# Shaping a nanobody against a bacterial thioredoxin

The starting design was a 125-residue nanobody modelled against a thioredoxin from Cytophagales. Every structure and binding effect here was inferred by computation, not observed.

Target sequence: MPKKNPKEIITKGLDAVLVDFRADWCGPCQTMDPIIEEVLDGLGGKIKLLKLNIDKHPQMAQQFAVRSIPHYILFKKGKILWRKGGILPKRELEKALKGFV

Starting nanobody: QVQLVESGGGSVQAGGSLRLSCAASGTTDLIQIMGWFRQAPGKEREGVAALNTGSGRTYYADSVKGRFTVSLDNAKNTVYLQMNSLKPEDTALYYCAASIVIGANPLAPALYDYWGQGTQVTVSA

Backbone model:
């Protein structure tokens, strides 16, 4: 059974992965949860979702210069295709991600 | 690392019920979805039920809808499979699985990276 960790998913995966940098104390992160799920479902699940708690994975946040949360980065084969800090409307998230499916 | 330990398997007669448990340990904060799979001798492993640990959304194979229920106890990092109205066709080795990503088909084994060792369910006529 291959085991996948966050770094391998981002760098070695063939699939597009949206990384959601967040924390338990982050209210706006929770507001975005249903929006992200709905958008990714609407894109046919072609973009994988990886949630990273910055308190538990601080080196990953530092590596990608995540200075505030929520923060979203779309990766494919180790390359950043798109990133956005802060909350955003559903339609804006849809528009941003649709071009990468 | 995530470790999964199933329990609750056993033998019952058709029409009976069993409840399977799967306790997760390790880096469980990373888990996005947990699923139950089963494999009968000579058959391929198939998805039975899955649960998105964030939203609580559940997914079921058509063959078990209305009979099986998947649920989560977040405090114990434990997912359950309540199996009612069991049929001999439900006989299989049942596996708990987990993924740190959410993908297109929550019942596809390929989505899942972490697997338990399985618990046997035997349903006699």
């Amino acid at each position: 059974m291959p085991k996948k960790n966050p770094k391998e998913i981002i760098t070695k995966g063939l699939d597009a992965v949206l990384v959601d940098f967040r924390a338990d104390w982050c209210g706006p992160c929770q507001t975005m949860d249903p929006i992200i799920e709905e958008v990714l479902d609407g894109l046919g699940g072609k973009i994988k979702l990886l949630k990273l708690n910055i308190d538990k994975h601080p080196q990953m946040a530092q590596q990608f210069a995540v200075r505030s949360i929520p923060h979203y980065i779309l990766f494919k084969k180790g390359k950043i295709l798109w990133r956005k800090g802060g909350i955003l409307p559903k339609r804006e998230l849809e528009k941003a991600l649709k071009g990468f499916v | 690392q995530v470790q999964l330990v199933e329990s609750g398997g056993g033998s019952v007669q058709a029409g009976g019920s069993l409840r399977l448990s799967c306790a997760a340990s390790g880096t469980t904060d990373l888990i996005q979805i947990m699923g139950w799979f089963r494999q009968a001798p000579g058959k391929e492993r198939e998805g039975v039920a899955a649960l998105n640990t964030g939203s609580g959304r559940t997914y079921y194979a058509d063959s078990v809808k209305g009979r099986f229920t998947v649920s989560l106890d977040n405090a114990k990092n434990t997912v359950y499979l309540q199996m009612n109205s069991l049929k001999p066709e439900d006989t299989a080795l049942y596996y708990c699985a987990a993924s740190i990503v959410i993908g297109a088909n929550p019942l596809a084994p390929a989505l899942y990276d972490y697997w338990g060792q399985g618990t046997q369910v035997t349903v006699s006529a």

Numbering runs sequentially along each chain, without an antibody scheme. The binder's CDR3 lay along a target strand, where its I102 made a backbone hydrogen bond with the target's L49, while its I100 and V101 leaned on the target's helical I9. CDR1 rested against the target's P6, K51, K56 and H57. From CDR2, S55 hydrogen-bonded to the target's E37, and R57 formed a salt bridge with the target's D41.

Each candidate was built from and compared with the reference, the best design so far.

## 1. Position 104

The first replacement was A to I at position 104, in CDR3, where alanine rested on the target's G45. Placed in the reference, it was predicted to shift binding unfavorably, and was dropped. No reliable pose emerged, but a branched side chain may have been too bulky so near the target's backbone.

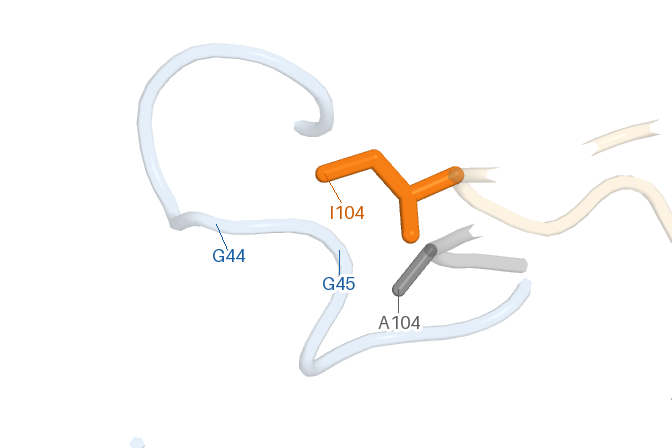
A to I at position 104 beside the target's G44 and G45, with the old side chain gray, the new one orange and target residues blue. Dashes in these pictures mark polar contacts in a single prediction; the description keeps to bonds found in a majority of the models.

## 2. Positions 32, 103, 104 and 113

This candidate combined Q to W at position 32, G to H at 103, A to H at 104 and D to Q at 113. In order, the old residues touched the target's K51, grazed G45 and K48, rested on G45, and met K4.

Predicted engagement fell, and the reference stayed. The binder's placement was uncertain, and although the added rings might have crowded the interface, no single replacement could be blamed.

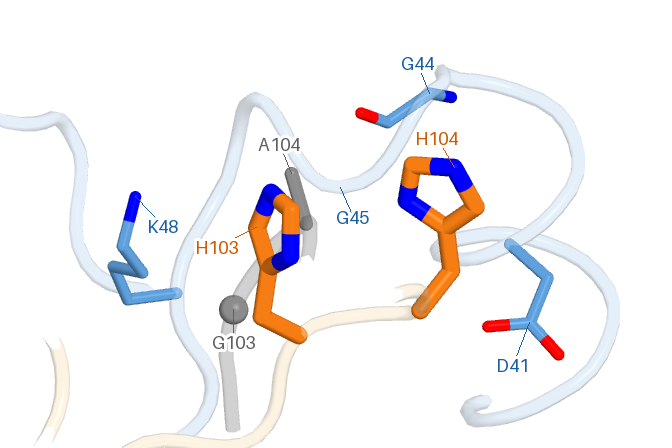
The histidine replacements at 103 and 104, laid onto the earlier pose near the target's D41, G44, G45 and K48.

## 3. Position 102

Next came I to L at position 102, the CDR3 residue that packed against the target's L49 and paired with its backbone. Computed affinity rose greatly, and this variant became the reference.

Leucine kept both interactions and also reached the target's E37. Elsewhere, the binder's N52 gained a hydrogen bond to E37, its Q32 gained one to L49's backbone, and its V101 met the target's L50. Moving the side-chain branch one carbon outward probably let the loop settle better against the strand.

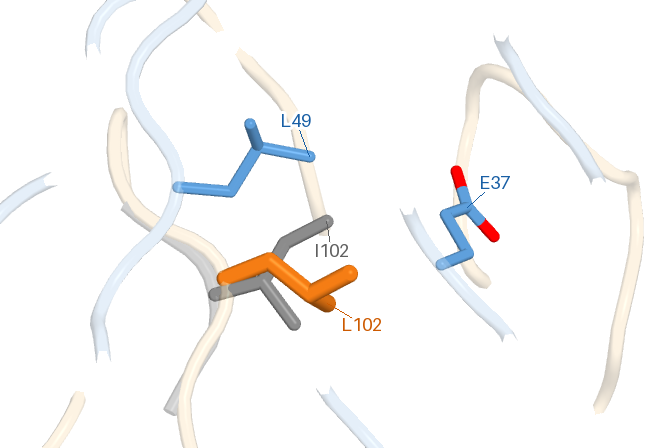
I to L at position 102, with the target's E37 and L49.

## 4. Positions 32, 100, 103 and 104

The replacements were Q to N at position 32, I to L at 100, G to T at 103 and A to V at 104. The glutamine had engaged the target's L49 and K51, and the isoleucine its N5, P6, I9 and L50. The other two sat by its G45.

With these changes, the complex was expected to be far less stable, so none was kept. Without a dependable pose, the cause stayed unresolved.

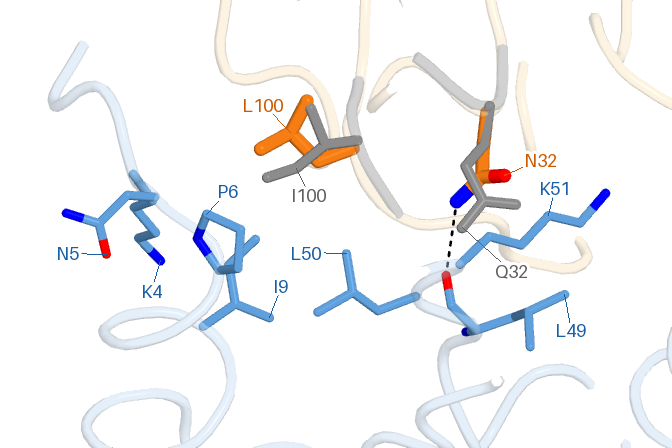
I to L at position 100 and Q to N at 32, among the target's P6, I9, L49, L50 and K51.

## 5. Position 103

G to S at position 103 altered a CDR3 residue that only brushed the target's G45 and K48. With serine there, the binder was predicted to hold much more loosely, and the reference stood.

Serine packed against K48, but the binder's A104 lost its contact with G45. Even a small side chain may have displaced this stretch of the loop.

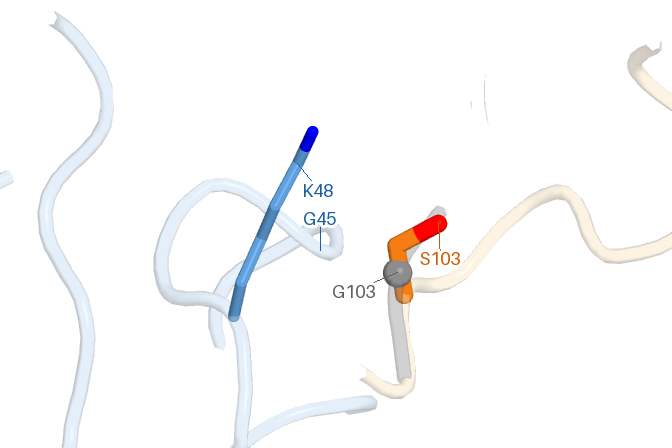
G to S at position 103, near the target's G45 and K48.

## 6. Positions 100, 101, 103 and 114

This candidate carried I to F at position 100, V to L at 101, G to S at 103 and Y to F at 114. The isoleucine and valine shared the target's I9 and L50, the glycine skimmed its G45 and K48, and the tyrosine held its K3 and K4.

Together they shifted modelled binding favorably, and all four entered the reference. The binder's L101 added the target's V17 and K48, F100 kept only I9, S103 met K48, and F114 hardly reached K4. The binder's Q32 lost its hydrogen bond, and its A104 came off G45.

Fuller packing by leucine was a plausible contributor, though nothing isolated it. Serine had been costly alone, so its partners either offset that cost or changed its setting.

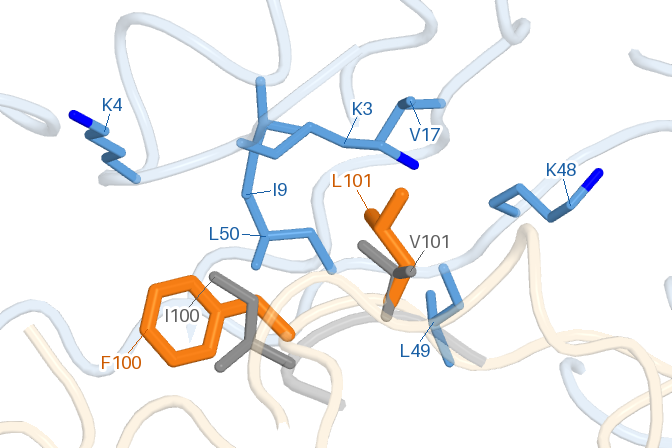
V to L at position 101 and I to F at 100, with the target's I9, V17, K48, L49 and L50.

## 7. Position 101

L to F at position 101 replaced the side chain nestled among the target's I9, V17, K48 and L50. Its computed effect was reduced engagement, so leucine stayed.

The ring additionally reached the target's I10 and L49, but the pose moved. Despite some fresh contacts, the binder's D29, Q32 and N52 let go of the target's K56, K51 and E37, respectively. The ring seemingly fitted only by pushing the binder out of position.

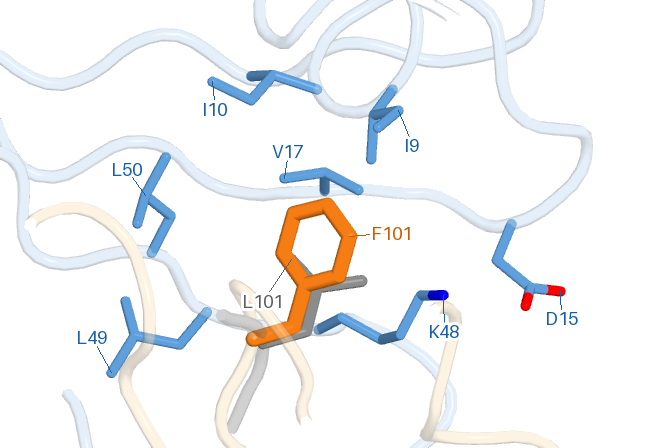
L to F at position 101, among the target's I9, I10, V17, K48, L49 and L50.

## 8. Position 32

Q to A at position 32 shortened a CDR1 side chain that lay against the target's K51. The variant's predicted affinity increased, making it the new reference.

Alanine made no lasting target contact. The glutamine had already lost its hydrogen bond, so perhaps confining a flexible polar group there cost more than it returned.

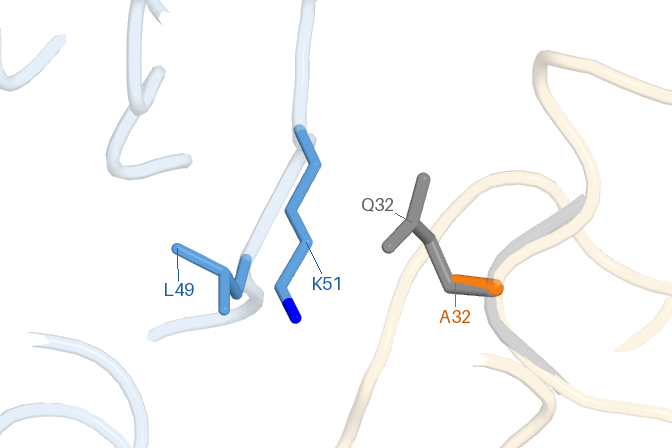
Q to A at position 32, beside the target's L49 and K51.

## 9. Positions 29, 30, 100 and 102

Here the replacements were D to G at position 29, L to A at 30, F to M at 100 and L to W at 102. The CDR1 pair had covered the target's P6, K56 and H57, and the CDR3 pair its I9, E37 and L49.

A binder acquiring all four was expected to form a much less stable complex, and the set was discarded. No trustworthy pose was found. Trimmed CDR1 contacts and a bulky tryptophan at the strand pairing were both possible causes.

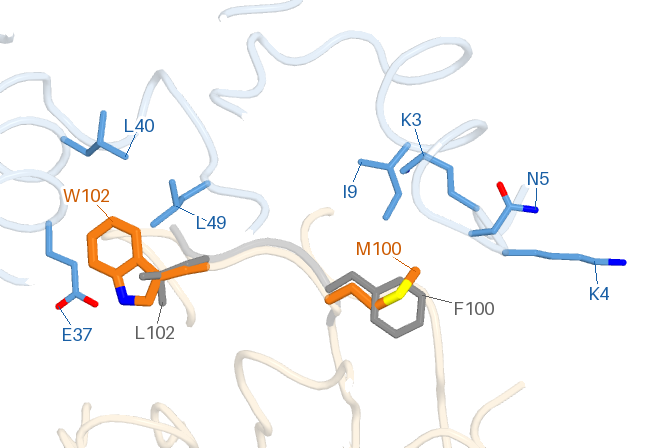
L to W at position 102 and F to M at 100, near the target's I9, E37, L40 and L49.

## 10. Position 110

A to S at position 110 changed a CDR3 residue with no consistent target contact. The binder was predicted to bind about as before, and alanine was retained. Serine also stayed clear of the target, presumably leaving its hydroxyl little to influence.

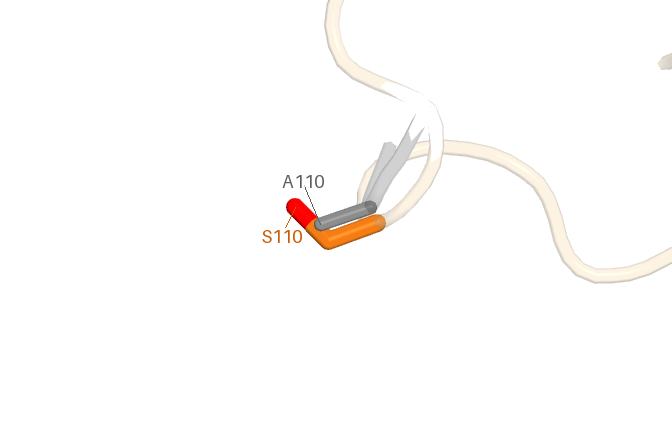
A to S at position 110, with no target residue close enough to draw.

## 11. Position 33

I to L at position 33 involved a CDR1 residue that likewise made no steady contact. In the reference, it moved computed binding in a favorable direction, and it was carried forward.

Leucine did not engage the target either, so contacts could not explain the gain. Better packing within the nanobody was one possibility.

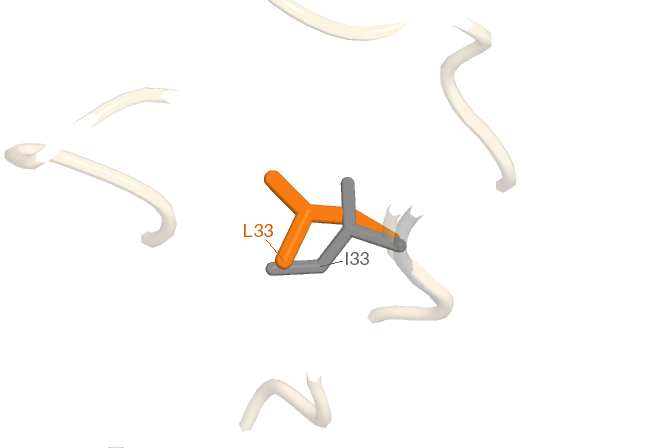
I to L at position 33, with no target residue within drawing range.

## 12. Position 100

F to L at position 100 exchanged the ring resting on the target's I9 for an aliphatic group. Modelled engagement was comparable, and phenylalanine remained. Leucine touched both I9 and the target's N5, suggesting that this spot did not require an aromatic ring.

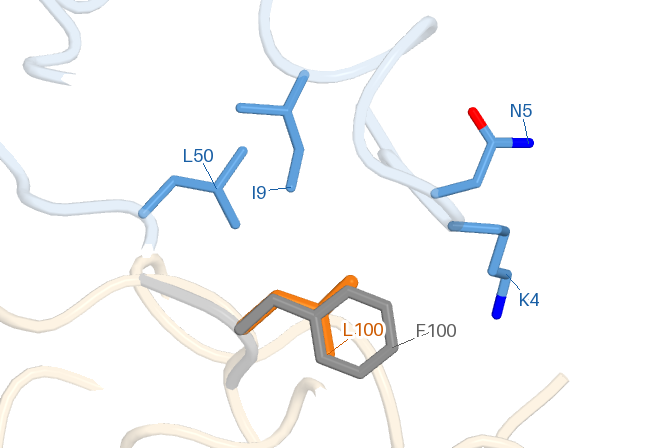
F to L at position 100, near the target's K4, N5, I9 and L50.

## 13. Positions 29, 54, 103 and 105

This candidate joined D to E at position 29, G to R at 54, S to N at 103 and N to F at 105. The aspartate had engaged the target's K56 and H57, the glycine nothing consistently, and the serine K48. The asparagine hydrogen-bonded to the backbone of the target's G44.

Predicted affinity dropped steeply, and the reference was kept. The pose was too uncertain to interpret. Phenylalanine could not supply asparagine's side-chain hydrogen bonding, but any of the four might have contributed.

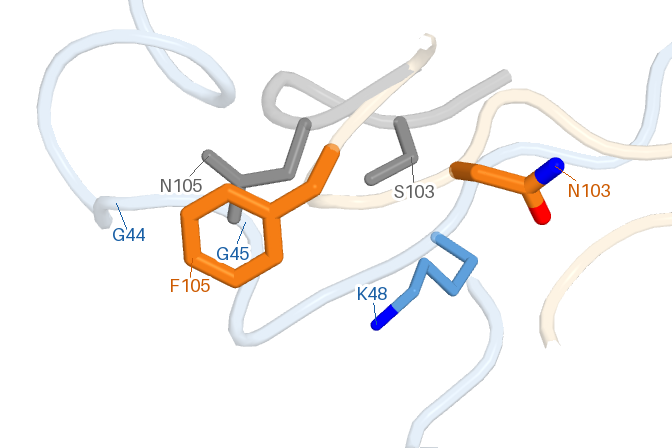
N to F at position 105 and S to N at 103, laid onto the earlier pose by the target's G44, G45 and K48.

## 14. Position 104

A to N at position 104 enlarged a residue that now lightly touched the target's L40, D41, G44 and G45. With asparagine, the complex was expected to be less stable, so alanine stayed.

The new side chain packed on D41, while the binder's N105 lost its hydrogen bond to G44. Since nonpolar isoleucine had also fared worse here, size seemed the likelier problem than polarity.

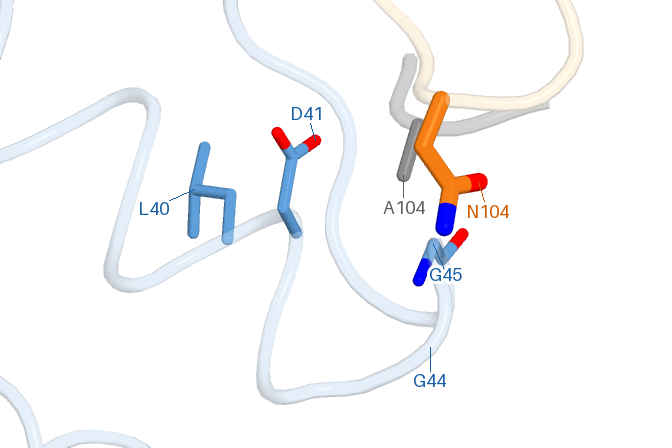
A to N at position 104, with the target's L40, D41, G44 and G45.

## 15. Position 100

F to G at position 100 removed the side chain lying on the target's I9. The resulting binder was predicted to bind far more loosely and was set aside.

Glycine merely skimmed the target's L49 and L50. The binder's L102 picked up K51, but its D29, N52 and L101 lost the target's K56, E37 and V17, respectively. Hydrophobic bulk here, from phenylalanine or leucine, probably steadied the wider interface, and glycine may also have slackened the loop.

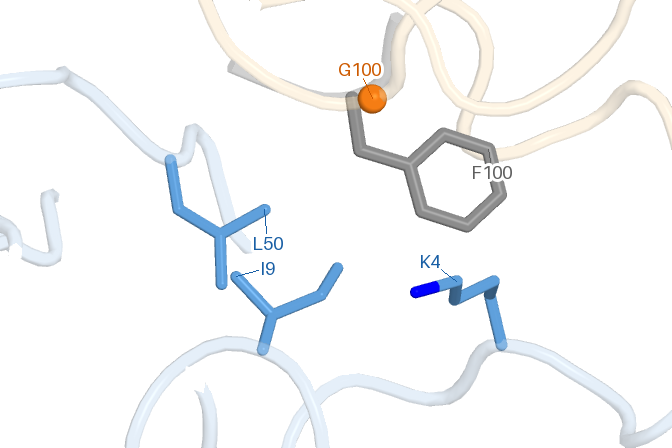
F to G at position 100, by the target's K4, I9 and L50.

## 16. Position 113

D to N at position 113 neutralized a CDR3 residue in faint contact with the target's P2 and K3. It left computed binding roughly where it was and was not adopted. Asparagine hydrogen-bonded to K3's backbone, but a bond to a likely mobile terminus may have been worth little.

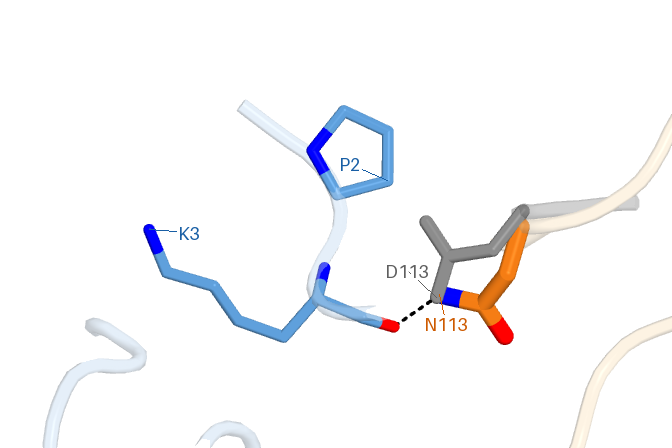
D to N at position 113, near the target's P2 and K3.

## 17. Position 55

S to N at position 55 lengthened a CDR2 side chain that by now scarcely reached the target's E37. Predicted engagement was similar, so serine remained. Asparagine hydrogen-bonded to E37, perhaps adding little because that group already had partners in water and the binder's N52.

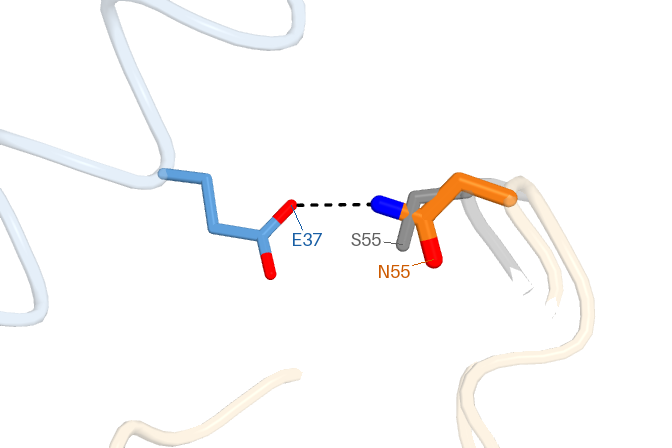
S to N at position 55, beside the target's E37.

## 18. Position 103

S to F at position 103 introduced a ring where serine packed against the target's K48. Computed affinity decreased sharply, and the variant was dropped.

Phenylalanine still touched K48, but the binder's L111 no longer did, and its N105 lost the bond to the target's G44. As the earlier step from glycine to serine suggested, added bulk here seemed to unseat neighboring residues.

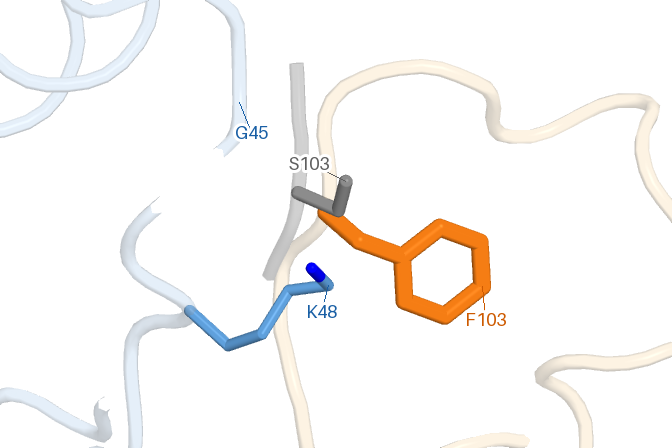
S to F at position 103, with the target's G45 and K48.

## What this thioredoxin wants from a binder

The best design was candidate 11, with a confidently modelled interface and far better predicted binding than the start. It carried the replacements A32, L33, F100, L101, L102, S103 and F114.

Final nanobody: QVQLVESGGGSVQAGGSLRLSCAASGTTDLIALMGWFRQAPGKEREGVAALNTGSGRTYYADSVKGRFTVSLDNAKNTVYLQMNSLKPEDTALYYCAASFLLSANPLAPALYDFWGQGTQVTVSA

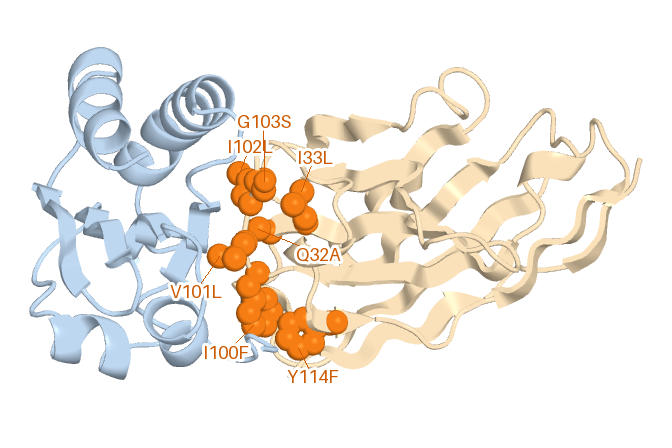
The final complex, with the target pale blue, the binder pale orange and side chains that differ from the start as orange spheres.

The predictions favored a hydrophobic CDR3 core along the target's K48–L50 strand. Leucine at binder position 102, paired with the target's L49 and touching E37, gave the largest single-replacement gain. Position 101 suited leucine better than phenylalanine among the target's I9, V17, K48 and L50. Position 100 needed a substantial nonpolar side chain against I9, with phenylalanine and leucine serving similarly.

Around that core, the binder's D29 and L30 met the target's H57, N52 bonded to E37, R57 paired with D41, N105 bonded to G44, and L111 packed on K48. None of these was tested alone. Alanine was preferred to glutamine at 32, and leucine to isoleucine at 33, without steady target contact from either.

Above all, the predictions favored keeping positions 103 and 104 small near the target's G44, G45 and K48, and avoiding glycine at 100. Extra peripheral hydrogen bonds brought no clear benefit, and new contacts did not pay when established ones were displaced to make them.